Designing an antibody Fv against a general stress protein

The target is a general stress protein from the Parcubacteria group, possibly a single domain of it: MSLFKKTTHLSEILEKSENNTVTIFKYSDDCNTSSKLADDIENKIRERKINPVIYMVTVQTEPVLSKKIEEWFQIKHETPQIIQIQNGKVIYTAHHKEIYVEKFLI

The starting Fv, with its heavy (H:) and light (L:) chains each numbered sequentially: VH: EVQLVESGGGLVQPGGSLRLSCAASGFTTSGYGTHWVRQAPGKGLEWVASIFLYTGSTYYADSVKGRFTISADTSKNTAYLQMNSLRAEDTAVYYCARPGGPYSPYSFAYWGQGTLVTVSS VL: DIQMTQSPSSLSASVGDRVTITCRASQSNIYFLAWYQQKPGKAPKLLIYSVDSLQSGVPSRFSGSRSGTDFTLTISSLQPEDFATYYCQQIDPFSPITFGQGTKVEIK

The two are predicted to dock like this:
């Protein structure tokens, strides 16, 4: 079972954030850094035995959702990118080498 | 210090055209979306159009689709609403609006004072 | 499309009264509901964003809440400057922005 959720609806992500800290993980199939970050996240989840809510948004397969996230939050699109929200509000964001898994997986 | 200023309103006959401008100043980024909201005399608020600068995407209310065009010149921090084939029901005060930041998307913290468009024979 | 049914359309109240205005959404998946105050001849002013978050500079007598598809603006103790028309606003990420029809709050 994948540790990452998938959706085509930003409204689902926002609804989930009402009762959870929700992480949006923008991913690219063509990006080695995205793949490595996905592995690091999964390893940390299993190692720490935590159950975070993470939505993976793959830019090749969910381009409309990826575009809508950029428009909605007004955060320039990057991959890999982390956008973390609570109650529909951004509490953390980072992209590329600025991403530290320790900062958003608690 | 943050301001939005609309201009270009006036009296026009049905079938005519007007171009509205929304000049922005004091914003720390030009990447936020800009929205037009109108209010007919004695009526409520109606969203008209939106433009998002990072994507260039534009969106329109069904009542104006095909007649109005929203655009922006990021070098001038100005958005425009080109209104063609105007009708009497387009008579309204037109406001431009922007959200306050990434934490309150589509909640319009900033509004201009509005520009009146009157479409009358 | 998401419809917002705002009620009442008008009300009369005295200074010091508790005032409650309701917007009912036609769908249950609403996240960003805002409340605006508008005085005659002026642009709307944002009061509440994200259902219950108070905009900077807005008095604490204003509050927002939600129960299911019903969203409520409450003014705990009405002041003379609160005499205005109030609008709710929602946006779904894939739907048009919609406003409620407005509630006019009059003194007495």
């Amino acid at each position: 079972m994948s540790l990452f959720k998938k959706t085509t609806h930003l409204s689902e992500i926002l609804e989930k954030s009402e009762n959870n800290t929700v992480t949006i993980f923008k991913y690219s199939d063509d990006c080695n850094t995205s793949s490595k970050l996905a592995d690091d996240i999964e390893n940390k989840i299993r190692e720490r035995k935590i159950n975070p809510v993470i939505y993976m948004v793959t830019v090749q397969t969910e381009p409309v959702l990826s575009k809508k996230i950029e428009e909605w939050f007004q955060i320039k699109h990057e991959t890999p990118q982390i956008i973390q929200i609570q109650n529909g509000k951004v509490i953390y964001t980072a992209h590329h080498k600025e991403i530290y898994v320790e900062k958003f997986l608690i | 210090e943050v301001q939005l200023v609309e201009s270009g309103g006036g009296l026009v006959q049905p079938g005519g055209s007007l171009r509205l401008s929304c000049a922005a100043s004091g914003f720390t980024t030009s990447g936020y979306g800009t929205h037009w909201v109108r209010q007919a005399p004695g009526k409520g608020l109606e969203w008209v159009a939106s433009i998002f600068l990072y994507t260039g995407s534009t969106y329109y209310a069904d009542s104006v689709k095909g007649r109005f065009t929203i655009s922006a010149d990021t070098s001038k921090n100005t958005a425009y609403l080109q209104m063609n084939s105007l009708r009497a029901e387009d008579t309204a005060v037109y406001y431009c609006a922007r959200p306050g930041g990434p934490y309150s998307p589509y909640s319009f913290a900033y509004w201009g004072q509005g520009t009146l468009v009157t479409v009358s024979s | 499309d998401i419809q917002m049914t705002q009620s009442p359309s008008s009300l009369s109240a005295s200074v010091g009264d508790r005032v409650t205005i309701t917007c009912r959404a036609s769908q249950s998946n609403i996240y960003f509901l805002a409340w605006y105050q508008q005085k005659p001849g002026k642009a709307p002013k944002l009061l509440i964003y994200s259902v219950d978050s108070l905009q900077s500079g807005v008095p604490s007598r204003f509050s927002g809440s939600r129960s299911g598809t019903d969203f409520t603006l409450t003014i705990s103790s009405l002041q003379p400057e609160d005499f205005a028309t109030y609008y709710c606003q929602q946006i779904d990420p894939f739907s048009p922005i919609t406003f409620g029809q407005g509630t006019k709050v009059e003194i007495k």

All structures and binding changes described here are computed predictions, unconfirmed by measurement.

The first design carries L:Y49L. The framework residue L:Tyr49 has no stable contact with the target, whose residues are written without a prefix. Predicted binding is essentially unchanged. Leucine makes no stable contact either, so there is probably little to gain or lose here. The starting Fv remains the parent, the best design so far.

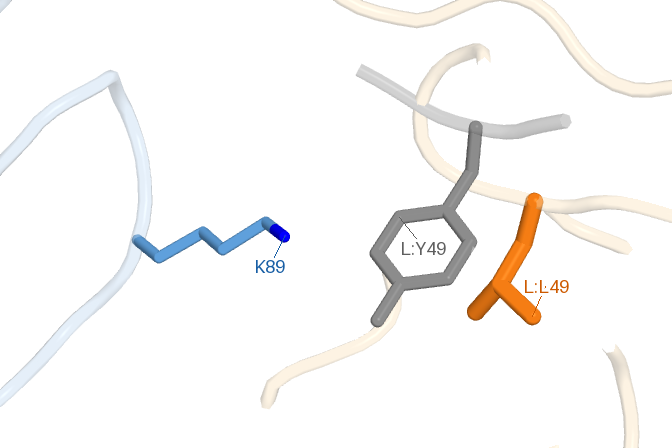
L:Y49L is shown with target Lys89, with the old side chain gray, the new one orange and the target blue. The close-ups each come from a single predicted structure, whose polar contacts are dashed; a bond that most other predictions lack is treated as absent in the text.

L:Y31L replaces a CDR-L1 tyrosine that lies against Leu14, Glu15 and Glu18 on a target helix. The substitution is predicted to leave binding about the same, and the parent stays. Leucine reaches Leu14 and Glu18 but not Glu15, which suggests that an aromatic ring is optional here.

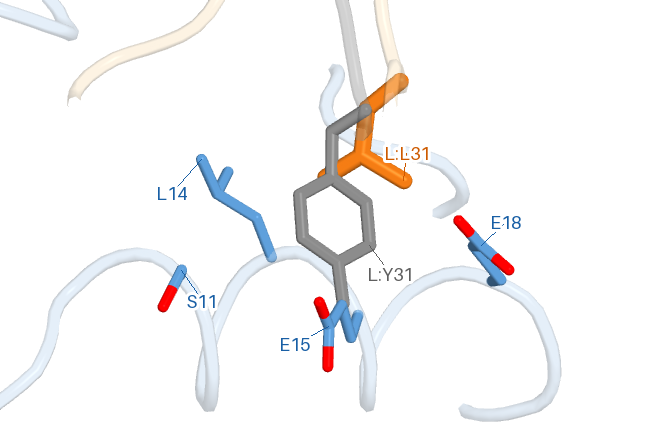
L:Y31L is shown with target Ser11, Leu14, Glu15 and Glu18.

The next design is L:N29G+L:Y31F+L:S53G+L:P93K. L:Asn29 has no lasting contact, L:Tyr31 covers the helix, and L:Ser53 grazes Lys89. In CDR-L3, L:Pro93 rests on Leu10 and Trp72 and hydrogen-bonds to Lys68 through its backbone. The set is predicted to diminish binding and is dropped. No reliable binding mode emerges. Lysine close to Lys68 could be unfavorable, and the glycines could loosen their loops, but these effects cannot be separated.

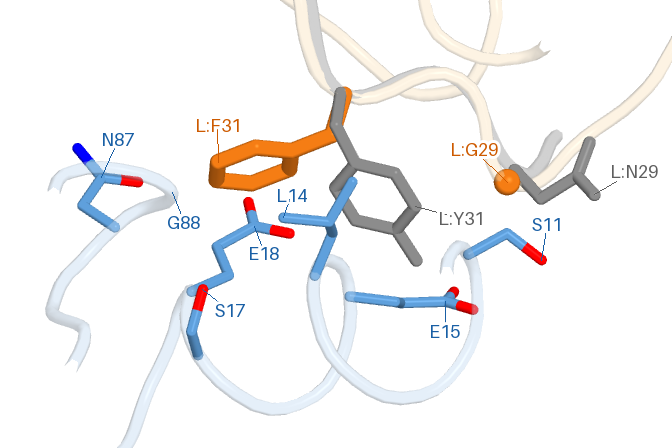
L:Y31F and L:N29G are shown with target residues including Leu14, Glu15 and Glu18.

H:F52L+H:Y103W+H:Y106E+L:F94L changes four aromatic residues. H:Phe52 touches Glu71, H:Tyr103 touches Val90, H:Tyr106 touches Trp72, and L:Phe94 meets His9, Leu10 and Lys68. This combination is also predicted to diminish binding, so the parent stands. The model cannot place the Fv with confidence. Putting a carboxylate against Trp72 may be costly, although any of the four could be responsible.

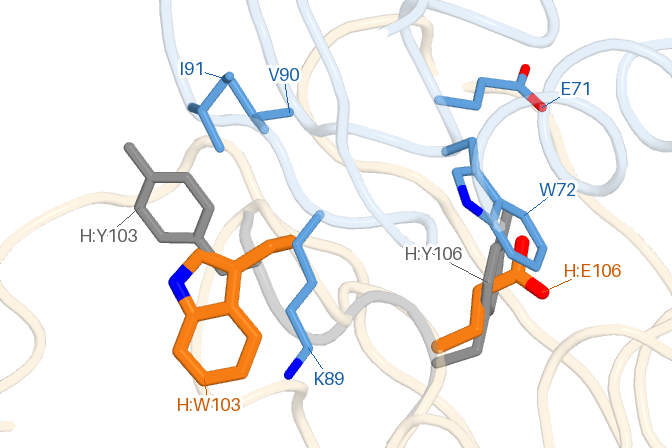
H:Y103W and H:Y106E, laid onto the parent's pose, are shown with target residues including Trp72 and Val90.

H:F52T alone replaces the CDR-H2 ring that leans on Glu71. The prediction is diminished binding, and the substitution is discarded. There is no dependable pose to inspect, but a short, polar threonine probably cannot cover the glutamate's carbon chain as a phenyl ring does.

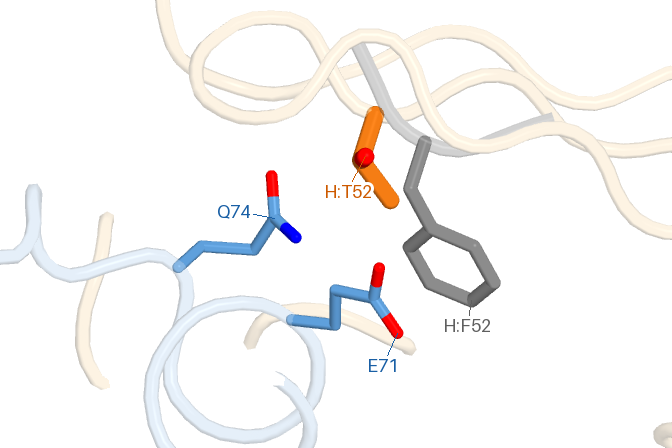
H:F52T is shown with target Glu71 and Gln74.

L:Y31P returns to the tyrosine over Leu14, Glu15 and Glu18. Proline is predicted to diminish binding and is not kept. Its contacts are unresolved. Since leucine is tolerated, the likely problem is proline's short reach or the restriction it places on the CDR-L1 backbone.

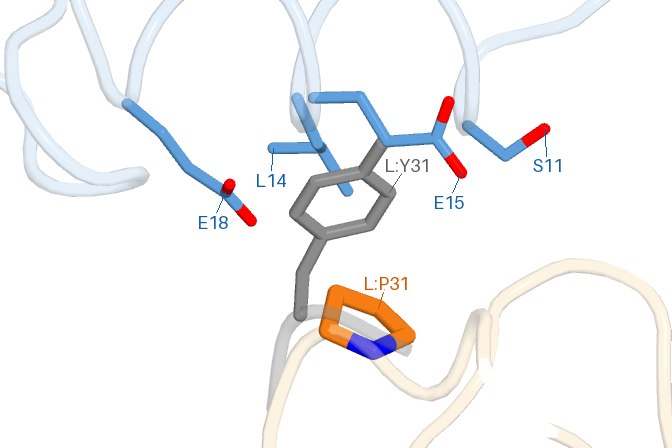
L:Y31P is shown with target Ser11, Leu14, Glu15 and Glu18.

In CDR-H2, H:Y59I replaces a tyrosine that both lies against Glu71 and hydrogen-bonds to it. This design is predicted to diminish binding, leaving the parent in place. The complex is too uncertain to read, but isoleucine has neither a hydroxyl nor a flat ring, so it presumably serves Glu71 less well on both counts.

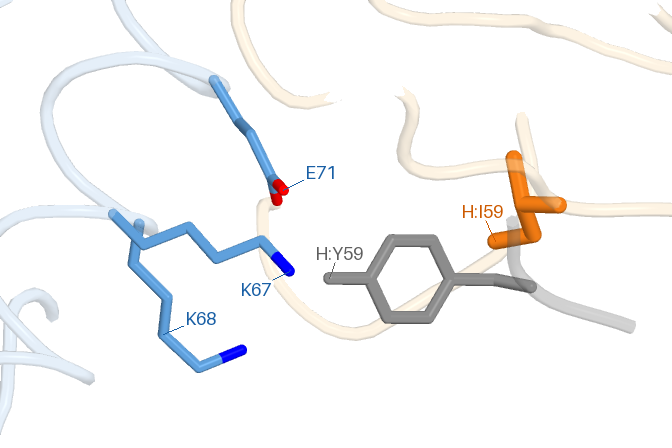
H:Y59I is shown with target Lys67, Lys68 and Glu71.

H:F52H exchanges the phenyl ring beside Glu71 for an imidazole. Diminished binding is predicted, and phenylalanine stays. Again no trustworthy pose results. Histidine could in principle hydrogen-bond to glutamate, yet its result and threonine's together suggest that this position prefers a large, nonpolar surface.

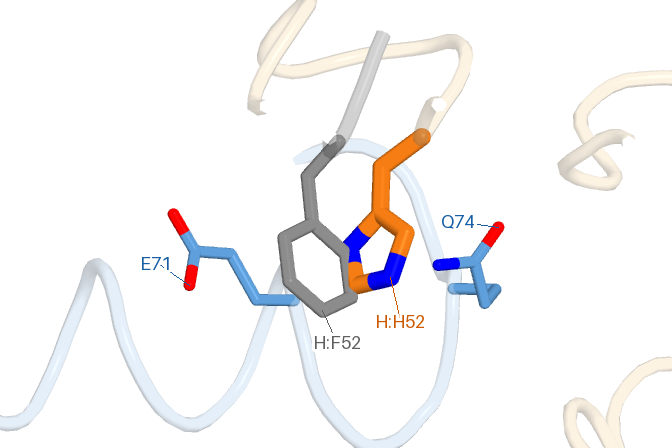
H:F52H is shown with target Glu71 and Gln74.

H:T55V alters a CDR-H2 threonine that nestles among Lys67, Glu70 and Glu71 and hydrogen-bonds to Glu71. The substitution is predicted to diminish binding and is set aside. Its placement is uncertain, but the comparison is instructive: valine has nearly the same shape, with a methyl in place of the hydroxyl. The hydrogen bond in this charged patch therefore probably matters.

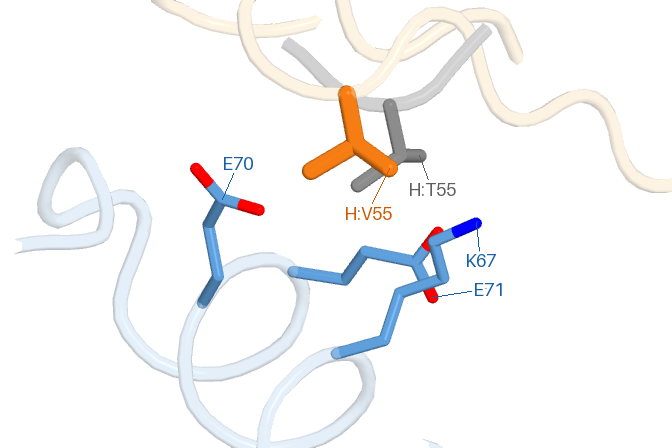
H:T55V is shown with target Lys67, Glu70 and Glu71.

L:F94E replaces the CDR-L3 phenylalanine that contacts His9, Leu10 and Lys68. It is predicted to boost binding greatly, and this design becomes the parent. L:Glu94 sits against Ser11 and hydrogen-bonds to its side chain and to the backbone of Leu10 and Ser11. These residues begin a helix, where exposed backbone NH groups and the positive end of the helix dipole suit a carboxylate. Capping the helix is the likely source of the gain. Elsewhere, H:Pro105 gains contact with Glu71 and Gln74, and the backbone hydrogen bond to Gln74 moves from H:Gly33 to H:Gly101.

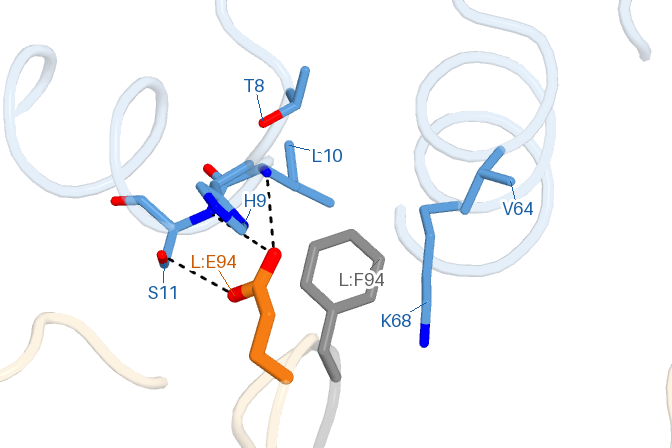
L:F94E is shown with target residues including His9, Leu10, Ser11 and Lys68.

On this parent, H:Y54S removes a CDR-H2 ring that rests on Glu70. The change is predicted to boost binding and is carried forward. Serine only brushes Glu70, and H:Pro105 loses its contact with Glu71, so the contacts do not explain the gain. Perhaps the bulky ring hinders the glutamate's access to water.

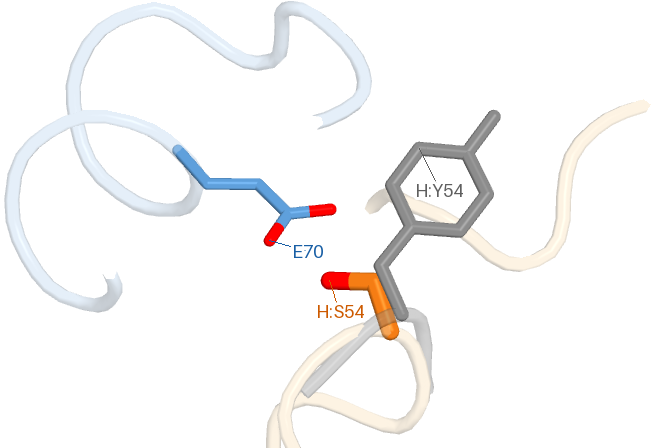
H:Y54S is shown with target Glu70.

Next comes H:Y59N+H:S104L+H:Y106K+L:F32M. H:Tyr59 hydrogen-bonds to Glu71, H:Ser104 skims Gln74, H:Tyr106 lies on Trp72, and L:Phe32 meets Leu14, Trp72 and Gly88. Together the substitutions are predicted to diminish binding, and none is kept. H:Asn59 loses Glu71, H:Leu104 still only skims Gln74, and H:Lys106 keeps Trp72, while L:Met32 keeps Trp72 and Gly88 but loses Leu14. L:Tyr31 gains hydrogen bonds to Ser17 and the Leu14 backbone, but L:Pro93 loses its bond to Lys68. The loss at position 59 is a plausible contributor, given the isoleucine result.

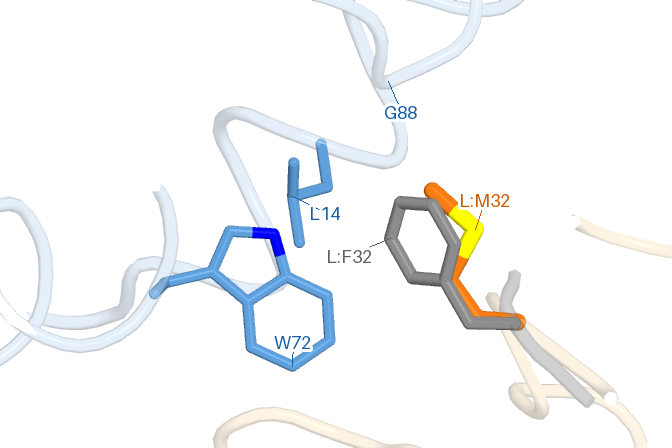
L:F32M is shown with target Leu14, Trp72 and Gly88.

Another design combines H:P102E+H:P105G+L:Y31F+L:I91L. In CDR-H3, H:Pro102 lightly touches Trp72, Phe73 and Gln74, and H:Pro105 presses against Trp72 and Gln74. L:Tyr31 now lies on Glu15 and Glu18, and L:Ile91 on Trp72. The set is predicted to boost binding, and all four enter the parent. L:Phe31 and L:Leu91 retain their predecessors' contacts, whereas H:Glu102 only grazes Phe73 and Gln74, and H:Gly105 only grazes Trp72 and Gln74. Removing two prolines may let CDR-H3 settle more comfortably, but the contacts offer no clear explanation and no single substitution can be credited.

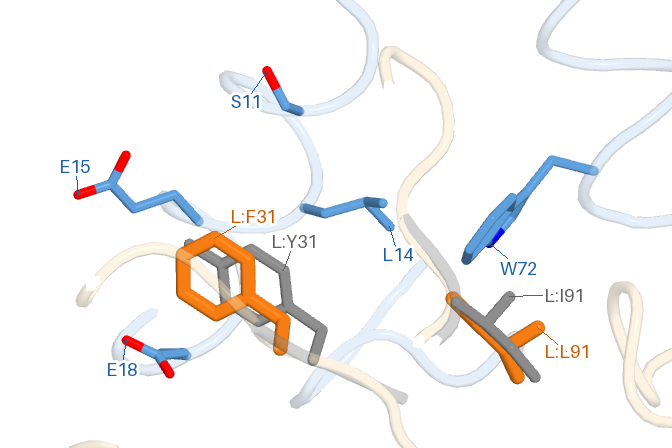
L:Y31F and L:I91L are shown with target residues including Glu15, Glu18 and Trp72.

H:S57R+H:S104Y+L:F32S+L:E94L changes both chains. H:Ser57 hydrogen-bonds to Glu71, H:Ser104 lies at the edge of Gln74, L:Phe32 spans Leu14, Trp72 and Gly88, and L:Glu94 bonds to Leu10 and Ser11. The design is predicted to diminish binding sharply and is dropped. No convincing complex forms in the model. Leucine cannot cap the helix, which probably contributes, though crowding by arginine or tyrosine and the loss of the L:Phe32 ring may also count.

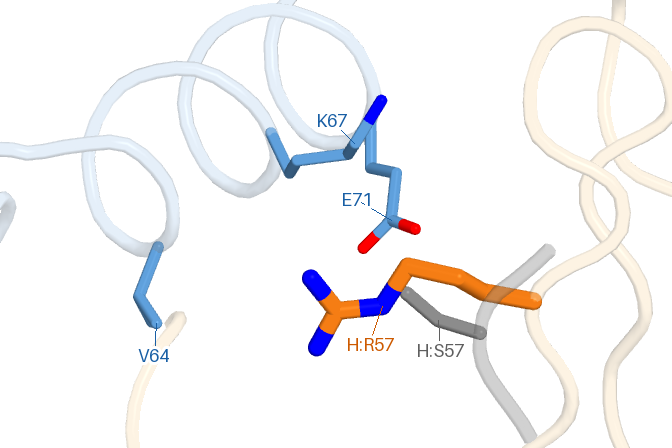
H:S57R is shown with target Val64, Lys67 and Glu71.

L:F32L by itself replaces the CDR-L1 ring against Leu14, Trp72 and Gly88. Predicted binding holds about level, and the parent is retained. Leucine makes only glancing contact with those residues and Asn87. A smaller hydrophobic side chain is apparently enough, even with looser packing.

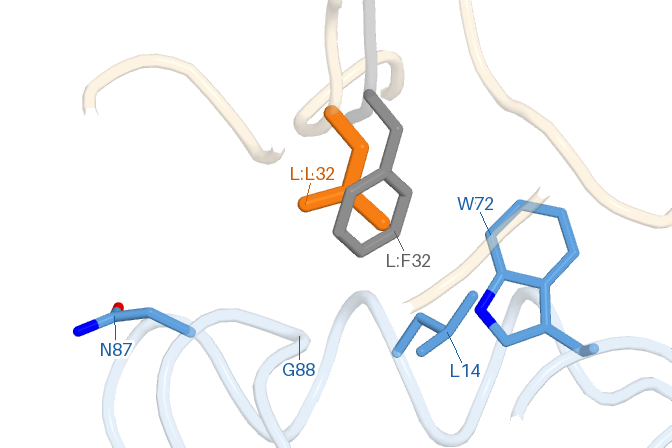
L:F32L is shown with target Leu14, Trp72, Asn87 and Gly88.

H:S54D replaces the serine that just reaches Glu70. No appreciable change in binding is predicted, so serine stays. Aspartate brings a negative charge close to the glutamate, but water may screen the repulsion. Both small residues fit the idea that avoiding bulk matters more here than charge.

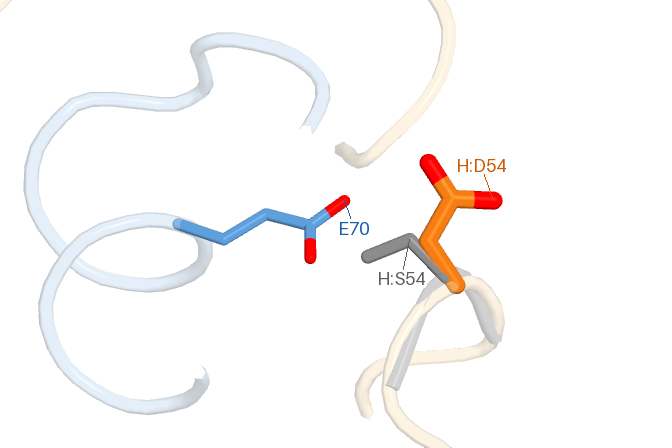
H:S54D is shown with target Glu70.

L:F31R replaces the ring lying over Glu15 and Glu18. Binding is predicted to stay much the same, and the parent is unchanged. Arginine lies along both glutamates and forms salt bridges with them, while new hydrogen bonds join H:Tyr59 to Lys68 and the H:Tyr103 backbone to that of Phe73. Surface salt bridges often barely repay the cost of shedding water, which may be why the added contacts bring no advantage.

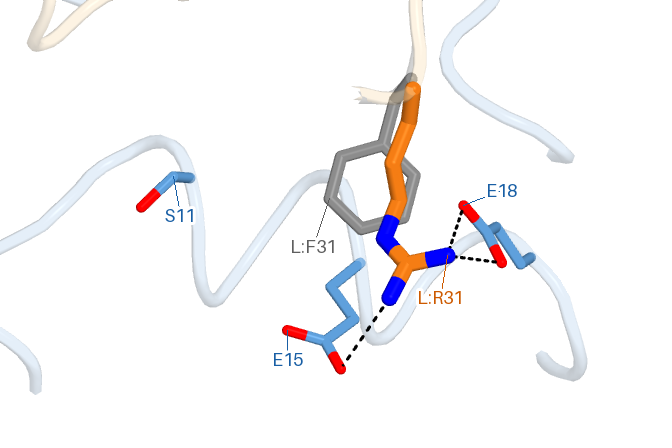
L:F31R is shown with target Ser11, Glu15 and Glu18.

The best design overall carries H:Y54S+H:P102E+H:P105G+L:Y31F+L:I91L+L:F94E. It is predicted to bind far better than the starting Fv, with moderate confidence in the modelled interface. Its sequence is: VH: EVQLVESGGGLVQPGGSLRLSCAASGFTTSGYGTHWVRQAPGKGLEWVASIFLSTGSTYYADSVKGRFTISADTSKNTAYLQMNSLRAEDTAVYYCARPGGEYSGYSFAYWGQGTLVTVSS VL: DIQMTQSPSSLSASVGDRVTITCRASQSNIFFLAWYQQKPGKAPKLLIYSVDSLQSGVPSRFSGSRSGTDFTLTISSLQPEDFATYYCQQLDPESPITFGQGTKVEIK

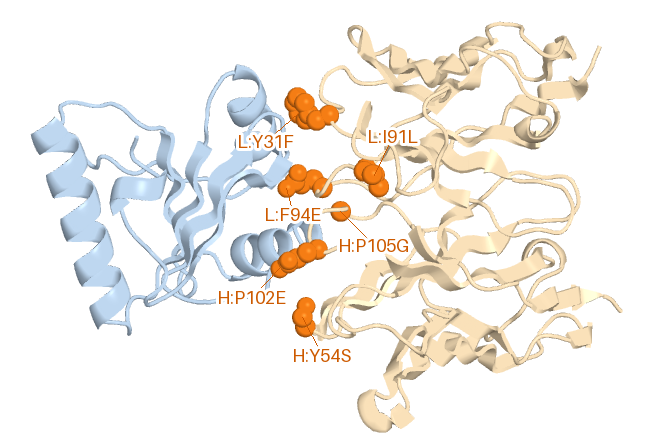
The final complex is shown with the target pale blue, the binder pale orange and the side chains that differ from the start as orange spheres.

Against this target, the predictions most clearly favor glutamate at L:94, accepting hydrogen bonds from Leu10 and Ser11 at the start of their helix. They also favor surrounding Glu71 with the hydroxyls of H:Thr55, H:Ser57 and H:Tyr59 and the nonpolar ring of H:Phe52, although H:Ser57 is never varied alone. Beside Glu70, a small residue at H:54 is preferred to tyrosine.

Trp72 anchors a hydrophobic patch covered by H:Tyr106, L:Phe32, L:Leu91 and L:Pro93, with leucine also acceptable at L:32. Around these sites, the model has H:Tyr32, H:Pro99 and the H:Gly101 backbone holding Gln74, and H:Tyr103 against Ile75 and Val90. L:Asp52 and L:Ser53 engage Lys89, and L:Arg66 pairs with Glu18. These outer contacts are not tested individually.

L:31 accepts aromatic, aliphatic or basic side chains, with no predicted reward for extra salt bridges. The predictions argue against proline there, against smaller polar residues at H:52, against purely aliphatic replacements for H:Thr55 or H:Tyr59, and against giving up the carboxylate at L:94.